The target was a DUF6514 family protein from Evtepia sp.

Target sequence: MRKLLLGEADLTEWAGDPLTCRYQLLVRTTPPPVCCESYGISVEIVQTGEREEVWDLTVRPDRIQELAEQLIGGGVTPCSLRDIVEDWL

Starting binder sequence: SEELEIERKLLEDIRRLLEENEGKWNEKDRLAAELLLYAGETVKNTLNKINVLLEIIEAWEEISENPEVLDMIEEIRRKIREAREEVKRIRRQ

In silico complex, binder last:
């Protein structure tokens, strides 16, 4: 089980306070003999520690890369993550 | 709940289809079936599980060359897609 930094998005919060979303790849591995990886996403607001994680979204590296680019580009927050993922699935 | 019952029925149907066709498998088919069952046991979120099962089935189709195994794979795919639509419908209510 691993977490890898994917990127960050800097957002302006209403009232001017900085808001930084940190995005991580979540990796879970199937035990031998199959040895497959599944990928998920974690989003955290650095300033508050608010976090949401969704494990086991896809076994395809290309799909999780596309999702990560969309989440970072859109500045997706922890509270929005599950709804966006459900639409993406 | 309704989602858990849909999931339970899907996994039961997958297990039955795997058992009915096991005699037709080569070693690659056996590994793909093991992965499918493992995902069904260990992925927690129902929609995530359904998506992962679908991806495994699609990868299995690419590696299998036996028409009888391909027929089994297509039936499993159909059941996965049906379950996905039922779960999505429930979540939108």
């Amino acid at each position: 089980m691993r977490k890898l930094l994917l990127g960050e998005a800097d957002l302006t919060e209403w009232a001017g306070d900085p808001l930084t979303c940190r995005y991580q790849l979540l990796v879970r591995t199937t035990p031998p003999p199959v040895c497959c990886e599944s990928y998920g996403i974690s989003v955290e607001i650095v300033q508050t520690g608010e976090r949401e994680e969704v494990w086991d979204l896809t076994v395809r590296p290309d799909r999780i890369q596309e999702l990560a680019e969309q989440l970072i580009g859109g500045g997706v927050t922890p509270c929005s993550l599950r709804d966006i993922v459900e639409d993406w699935l | 709940s309704e989602e858990l019952e849909i999931e339970r029925k899907l996994l039961e149907d997958i297990r039955r289809l795997l058992e009915e066709n096991e005699g037709k498998w080569n070693e690659k088919d056996r590994l793909a079936a093991e992965l499918l069952l493992y995902a069904g046991e260990t992925v927690k979120n129902t929609l995530n599980k359904i998506n992962v099962l679908l991806e495994i089935i699609e990868a299995w189709e690419e590696i299998s060359e036996n028409p009888e195994v391909l027929d089994m794979i297509e039936e499993i795919r159909r059941k996965i897609r049906e379950a996905r639509e039922e779960v999505k419908r429930i979540r939108r209510q």

All structures and binding outcomes described here were predicted by a computer model rather than measured.

## Step 1: E55→N/R84→E

The binder mutations E55→N/R84→E were predicted to be severely damaging. In the starting design, E55 on helix 3 lay against target T58, V59 and R60, hydrogen-bonded to T58 and the V59 backbone, and formed a salt bridge with target R63. Binder R84, on helix 4, only grazed target L89. The variant could not be placed reliably on the target. A shorter, uncharged asparagine would forfeit the salt bridge, although the two mutations could not be judged separately. Neither was kept.

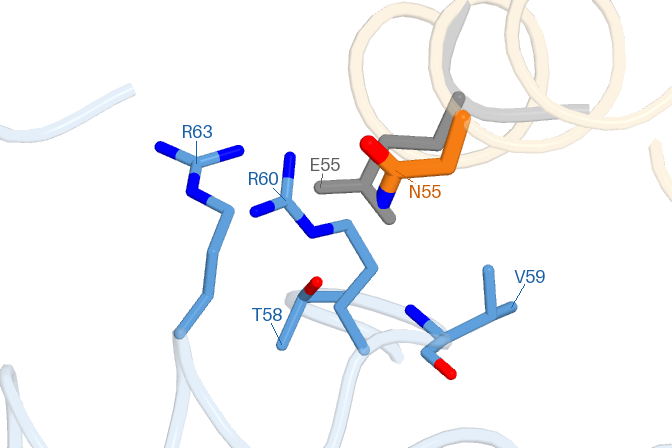
Binder E55→N laid onto the earlier pose beside target T58, V59, R60 and R63, with the old side chain gray, the new one orange and target residues blue. Dashes in these pictures mark polar contacts in a single prediction; the description keeps to bonds found in a majority of the models.

## Step 2: V43→Y/E55→N

With V43→Y/E55→N, the design was far less likely to bind, by the model. Binder V43, in the loop between helices 2 and 3, had rested against target D56, and the variant yielded no dependable complex. The recurrence of E55→N cast suspicion on the loss of glutamate, but a bulky tyrosine might also have crowded the loop. The starting design remained the parent sequence.

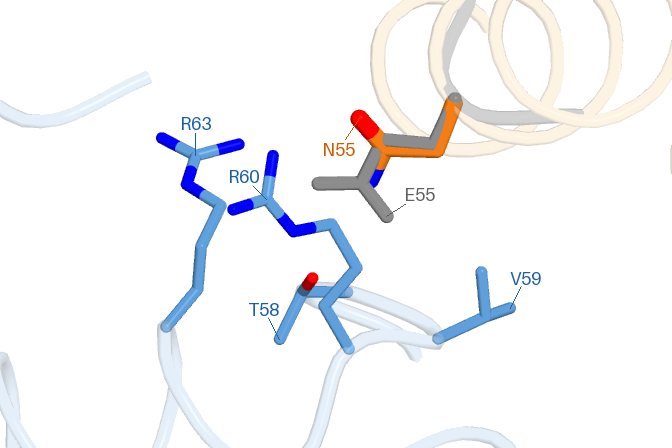
Binder E55→N from this double mutant, superimposed on the earlier pose with target T58, V59, R60 and R63.

## Step 3: N48→Q

N48→Q, on binder helix 3, was predicted to be highly beneficial. Asparagine had hydrogen-bonded to the backbone of target W55 and leaned on D56. Glutamine bonded to the backbones of both residues and also packed against target L57 and L89. Elsewhere, binder L35 gained contact with target T30, and binder R84 formed a hydrogen bond to the target L89 backbone. The extra methylene probably let the same amide group reach the backbone more comfortably while adding nonpolar contact. Q48 entered the parent sequence.

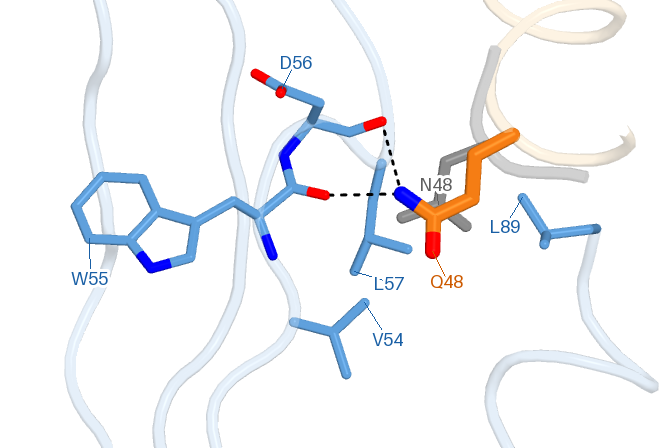
Binder N48→Q with target V54, W55, D56, L57 and L89.

## Step 4: Y38→F

The model predicted Y38→F, on binder helix 2, to be harmful. Phenylalanine covered target T30 and P31 as tyrosine had, but binder L35 lost its contact with T30. Because the two side chains differ only by a hydroxyl, that group may have helped to position the helix through a polar interaction. Tyrosine was retained.

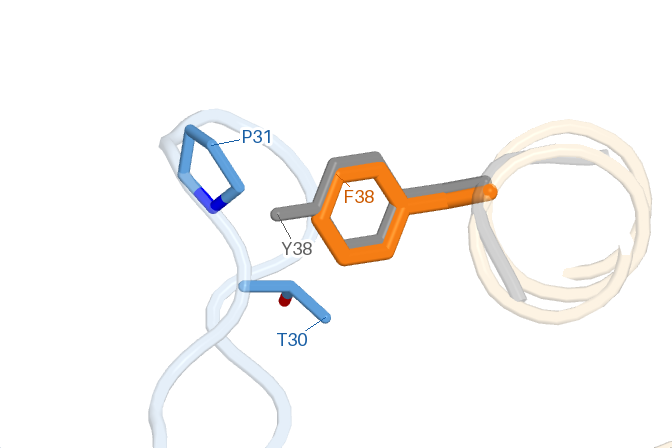
Binder Y38→F beside target T30 and P31.

## Step 5: E62→A

E62→A was predicted to be neutral. Neither glutamate nor alanine made a persistent target contact from this position on binder helix 3, which probably explained why the charge was dispensable. The parent sequence was left unchanged.

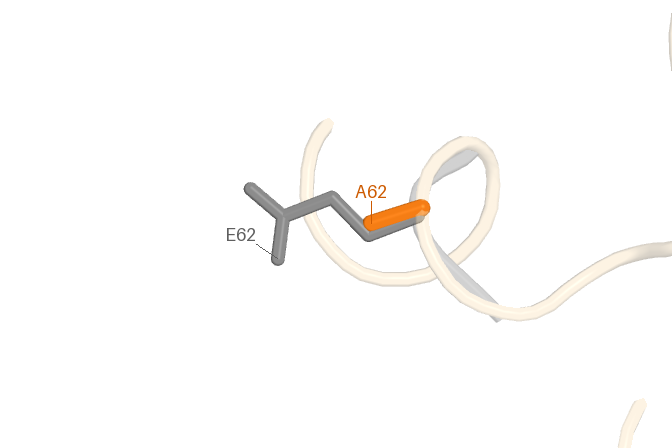
Binder E62→A, with no target residue near enough to be drawn.

## Step 6: L35→H

L35→H made the design more likely to bind, by the model. On binder helix 2, leucine had touched target T30, V34 and C36, whereas histidine kept only V34 and C36. The flat, more polar ring may have suited this surface better, but no new interaction accounted for the gain. H35 was carried forward alongside Q48.

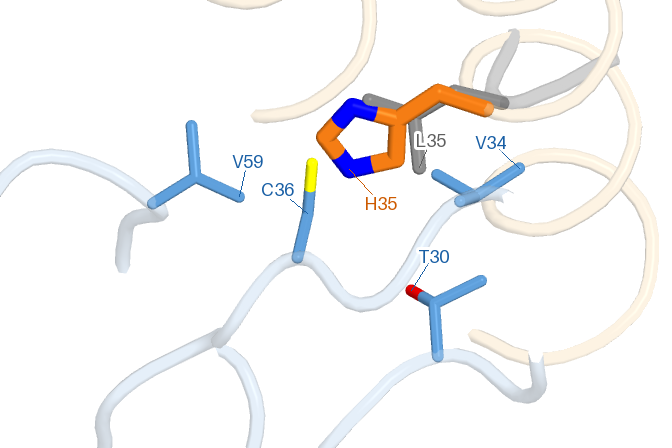
Binder L35→H with target T30, V34, C36 and V59.

## Step 7: E86→R

The charge reversal E86→R, on binder helix 4, was predicted to be harmless but brought no clear benefit. Neither side chain engaged the target steadily, consistent with a position that accepted either charge. The mutation was not adopted at this step.

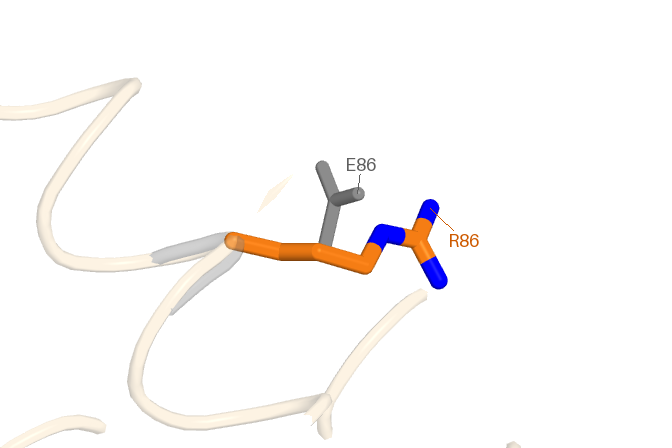
Binder E86→R, too far from the target for any of its residues to appear.

## Step 8: R77→K

R77→K was predicted to be tolerated, leaving the design about level with the parent sequence. The exchange preserved a positive charge on binder helix 4, at a site with no lasting target contact before or after. Arginine stayed.

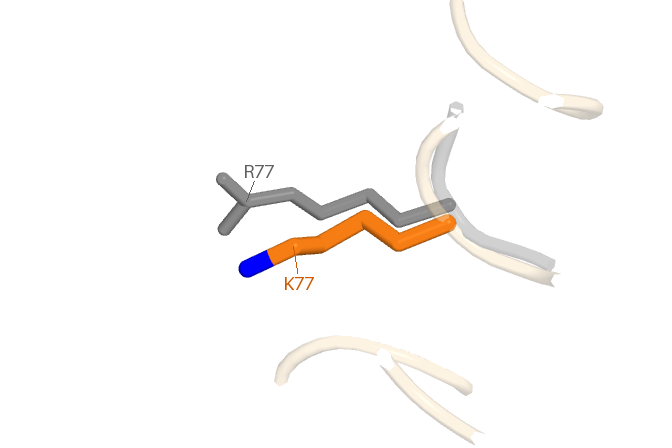
Binder R77→K, with no target residue within drawing distance.

## Step 9: N45→D/E86→R

Together, the binder mutations N45→D/E86→R were predicted to be advantageous. Loop residue N45 had made no stable contact, and aspartate merely brushed target L89, while binder R86 still had no steady partner. Since E86→R alone had been neutral in the same parent sequence, the gain probably came from D45 or from the combination. Aspartate might have steadied the loop leading into helix 3, but the contacts offered little explanation. Both mutations joined the parent sequence.

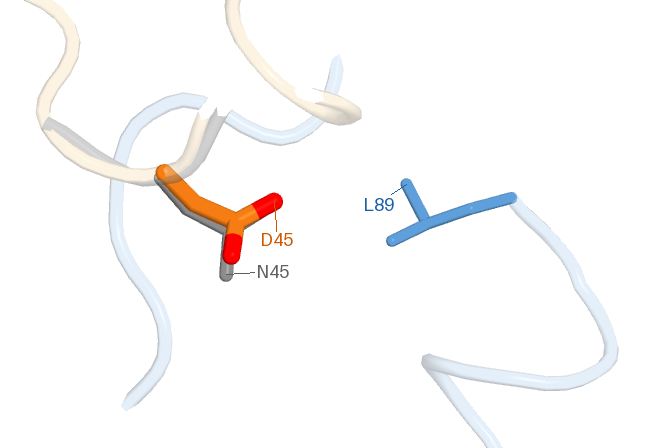
Binder N45→D near target L89.

## Step 10: Q48→Y/E55→M

Q48→Y/E55→M was predicted to be strongly deleterious. Binder Y48 lay against target V54, L57 and V85 but lacked glutamine's backbone hydrogen bonds. Binder M55 ran along target D56 through V59 without glutamate's hydrogen bonds or its salt bridge to target R63.

The binder also shifted as a whole. Its H35 moved from target V34 and C36 to P31, and its Y38 lost a hydrogen bond to target R28 that the parent sequence had made. New contacts, from binder L47 to target E86 and from binder N51 to the target L57 backbone, evidently did not compensate. Nonpolar packing thus appeared a poor substitute for the polar network, though the blame could not be divided between the mutations. Both were discarded.

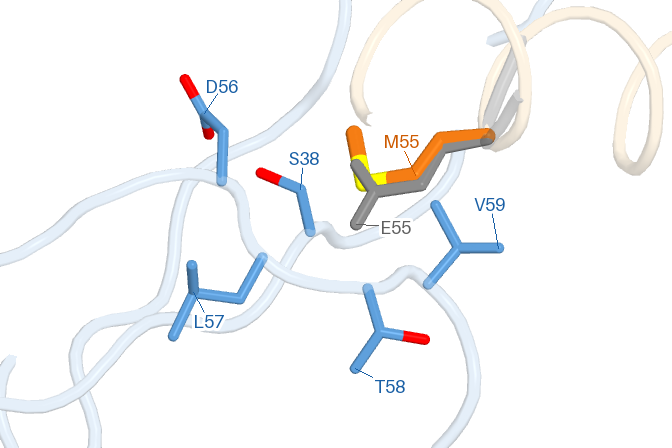
Binder E55→M with target S38, D56, L57, T58 and V59, the old binder laid onto the new pose.

## Step 11: E34→R

After E34→R, the design was about as likely to bind as before, by the model. Glutamate on binder helix 2 had skimmed target P33 and V34, and arginine settled more firmly against V34. This peripheral contact apparently added little, and E34 was kept.

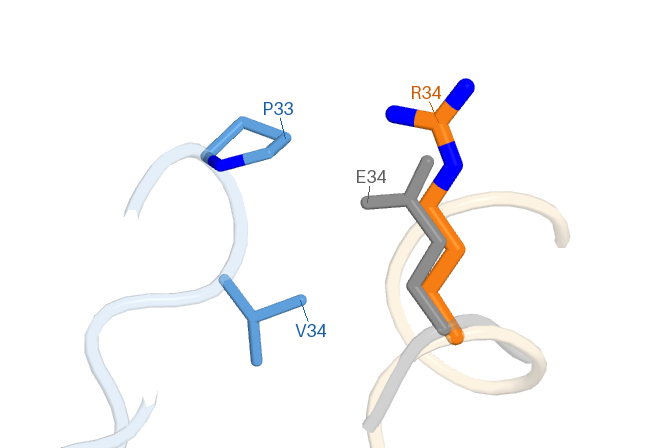
Binder E34→R beside target P33 and V34.

## Step 12: L31→F/L47→V

The pair L31→F/L47→V was predicted to be very harmful. Binder L31 on helix 2 had packed against target P33, and binder L47 on helix 3 against target L89. No trustworthy bound arrangement emerged for the variant. Both replacements were still hydrophobic, suggesting that size and shape mattered at one or both sites: phenylalanine may have been too bulky, or valine too short. Both leucines were retained.

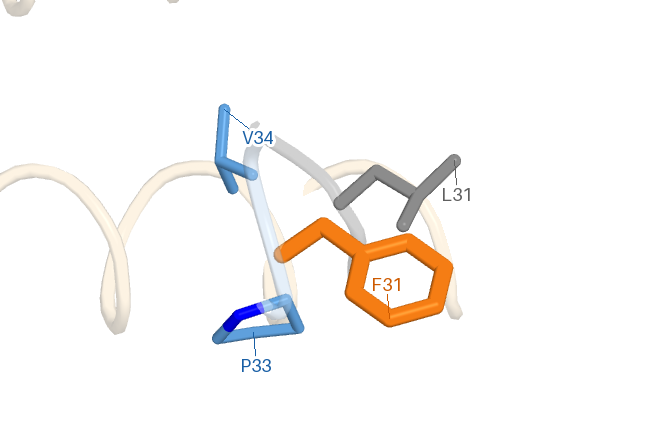
Binder L31→F with target P33 and V34.

## Step 13: V43→Q

V43→Q left the design much less likely to bind, by the model. Valine had sat against target D56, whereas glutamine found no steady partner. Binder Y38 and T42 both lost their hydrogen bonds to target R28, and binder Q48 lost contact with target L89, although binder N51 gained it. The compact, branched valine probably held the loop and the adjoining end of helix 2 in place, a role that tyrosine might also have failed to fill in step 2. The mutation was rejected.

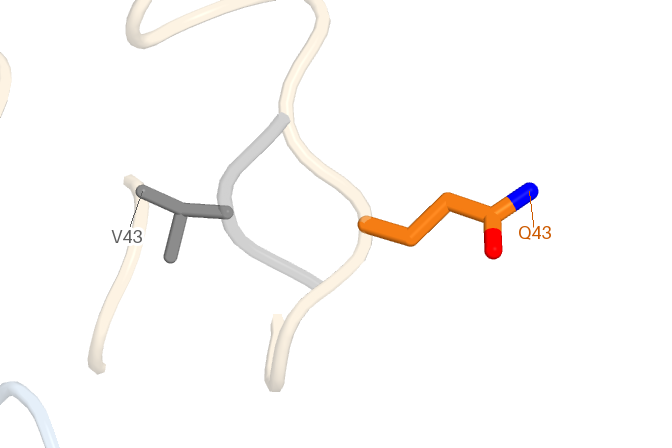
Binder V43→Q, with the old binder laid onto the new pose and no target residue close enough to show.

## Step 14: E55→L

On its own, E55→L was predicted to be highly damaging. The model could not settle on a position for the binder. Leucine could supply nonpolar surface, but its side chain could form neither the hydrogen bonds to target T58 and V59 nor the salt bridge to target R63. Together with the losses in variants carrying asparagine or methionine here, this suggested that the site needed glutamate's combination of reach, charge and hydrogen bonding. E55 remained in the parent sequence.

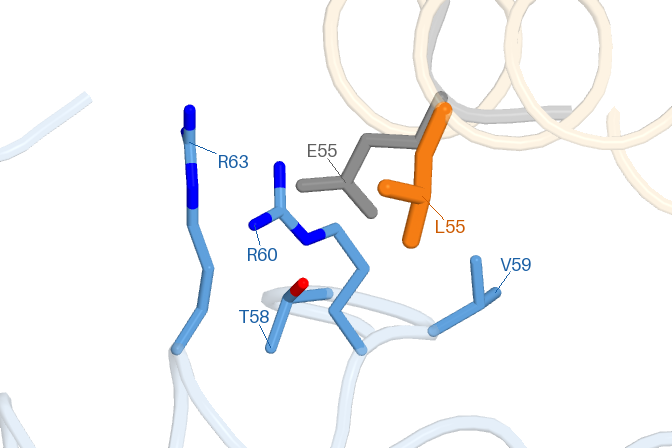
Binder E55→L overlaid on the earlier pose, with target T58, V59, R60 and R63.

## Step 15: L31→Y

A deleterious effect was predicted for L31→Y. Tyrosine gave up leucine's contact with target P33, instead lying against target V34 and C36 and hydrogen-bonding to the V34 backbone. These new interactions apparently did not make up for the fit of an aliphatic side chain against the proline ring. The mutation was not carried forward.

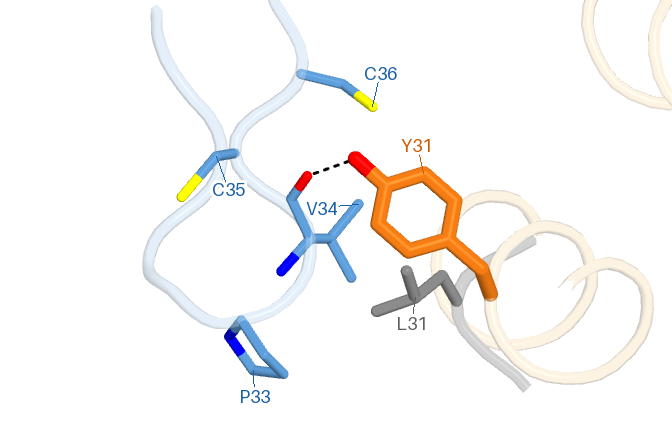
Binder L31→Y with target P33, V34, C35 and C36.

## Step 16: L47→E

The L47→E variant was far less likely to bind, by the model. Binder L47 had made a hydrophobic contact with target L89, and with glutamate no credible complex was obtained. A carboxylate would be costly to strip of water against a leucine, and it might also have been repelled by nearby target E86. The parent sequence stood.

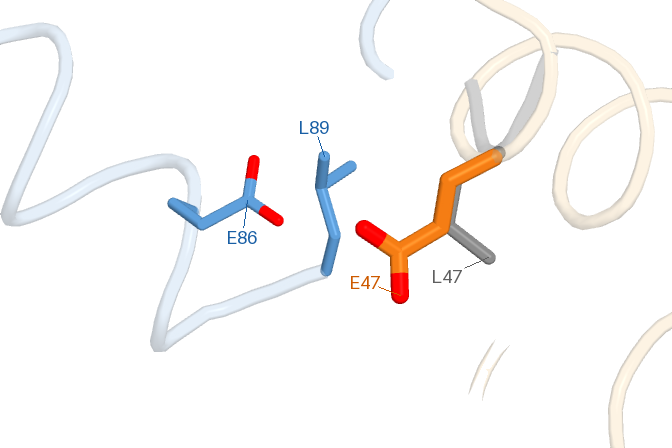
Binder L47→E placed on the earlier pose, near target E86 and L89.

## Step 17: L47→D

L47→D was predicted to be severely deleterious. The bound position was again uncertain, so aspartate's contacts could not be assigned. That both acids fared badly pointed to their charge, or to lost hydrophobic contact with target L89, more than to their difference in length. Weaker packing could likewise have affected the valine variant in step 12. L47 was kept.

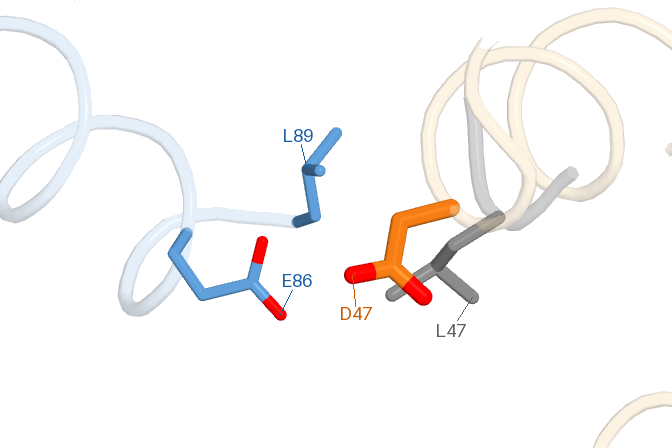
Binder L47→D superimposed on the earlier pose, with target E86 and L89.

## Step 18: L31→W/V52→L

The model predicted L31→W/V52→L to be very damaging. Binder W31 only glanced off target P33 and V34, where leucine had sat firmly on P33. On helix 3, binder V52 had lightly touched target D56 through V59, and leucine pressed more closely on T58 and V59. Binder N51 gained contact with target L89, but binder Y38 and T42 lost their hydrogen bonds to target R28, and binder V43 came away from target D56. Either enlarged side chain could have pried this central region apart. Neither was adopted.

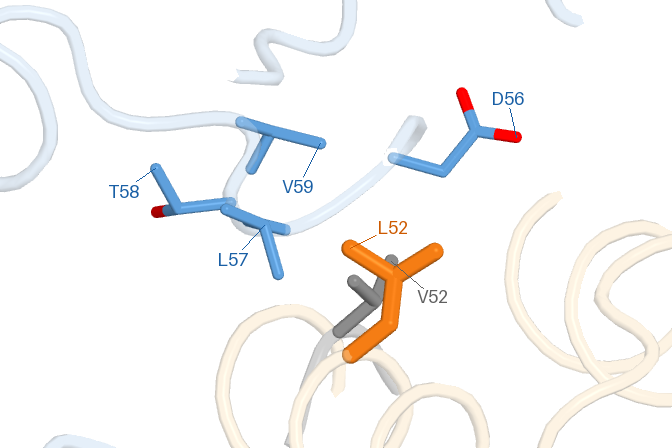
Binder V52→L with target D56, L57, T58 and V59.

## Final design

The best design was the parent sequence established in step 9, carrying L35→H/N45→D/N48→Q/E86→R. By the model, it was far more likely to bind than the starting design, and its interface was predicted with confidence.

Final binder sequence: SEELEIERKLLEDIRRLLEENEGKWNEKDRLAAEHLLYAGETVKDTLQKINVLLEIIEAWEEISENPEVLDMIEEIRRKIREARERVKRIRRQ

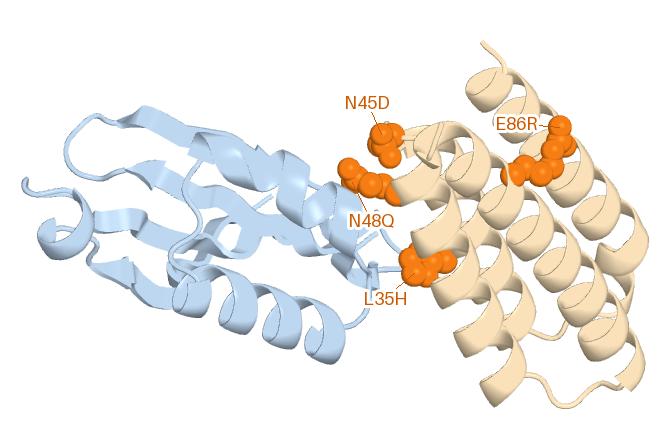
The whole final complex, with the target pale blue, the binder pale orange and the side chains that differ from the start as orange spheres.

## What the predictions favored

The predictions favored two long polar side chains on binder helix 3. Glutamate at 55 engaged target T58, V59, R60 and R63, while glutamine at 48, the source of the largest predicted gain, reached the backbone of target W55 and D56. Around them, the model preferred aliphatic residues of modest size: binder L31 against target P33, V43 against target D56 and L47 against target L89.

On binder helix 2, histidine was favored over leucine at 35, against target V34 and C36. Tyrosine was favored over phenylalanine at 38, plausibly for its ability to hydrogen-bond, since it joined binder T42 in bonding to target R28 in the final design. On helix 4, binder K88 bonded to the target L89 backbone and binder R91 formed a salt bridge with target E86, though neither position was varied. Binder D45 was favored in combination with R86, and positions 34, 62, 77 and 86 each tolerated the replacement tried.

The predictions argued against removing the carboxylate at binder position 55, placing an acid at 47 or glutamine at 43. They also leaned against aromatic rings at 31, although only tyrosine was tested alone, and against extra packing that came at the expense of the hydrogen bonds to target R28 and the backbone of target W55 and D56.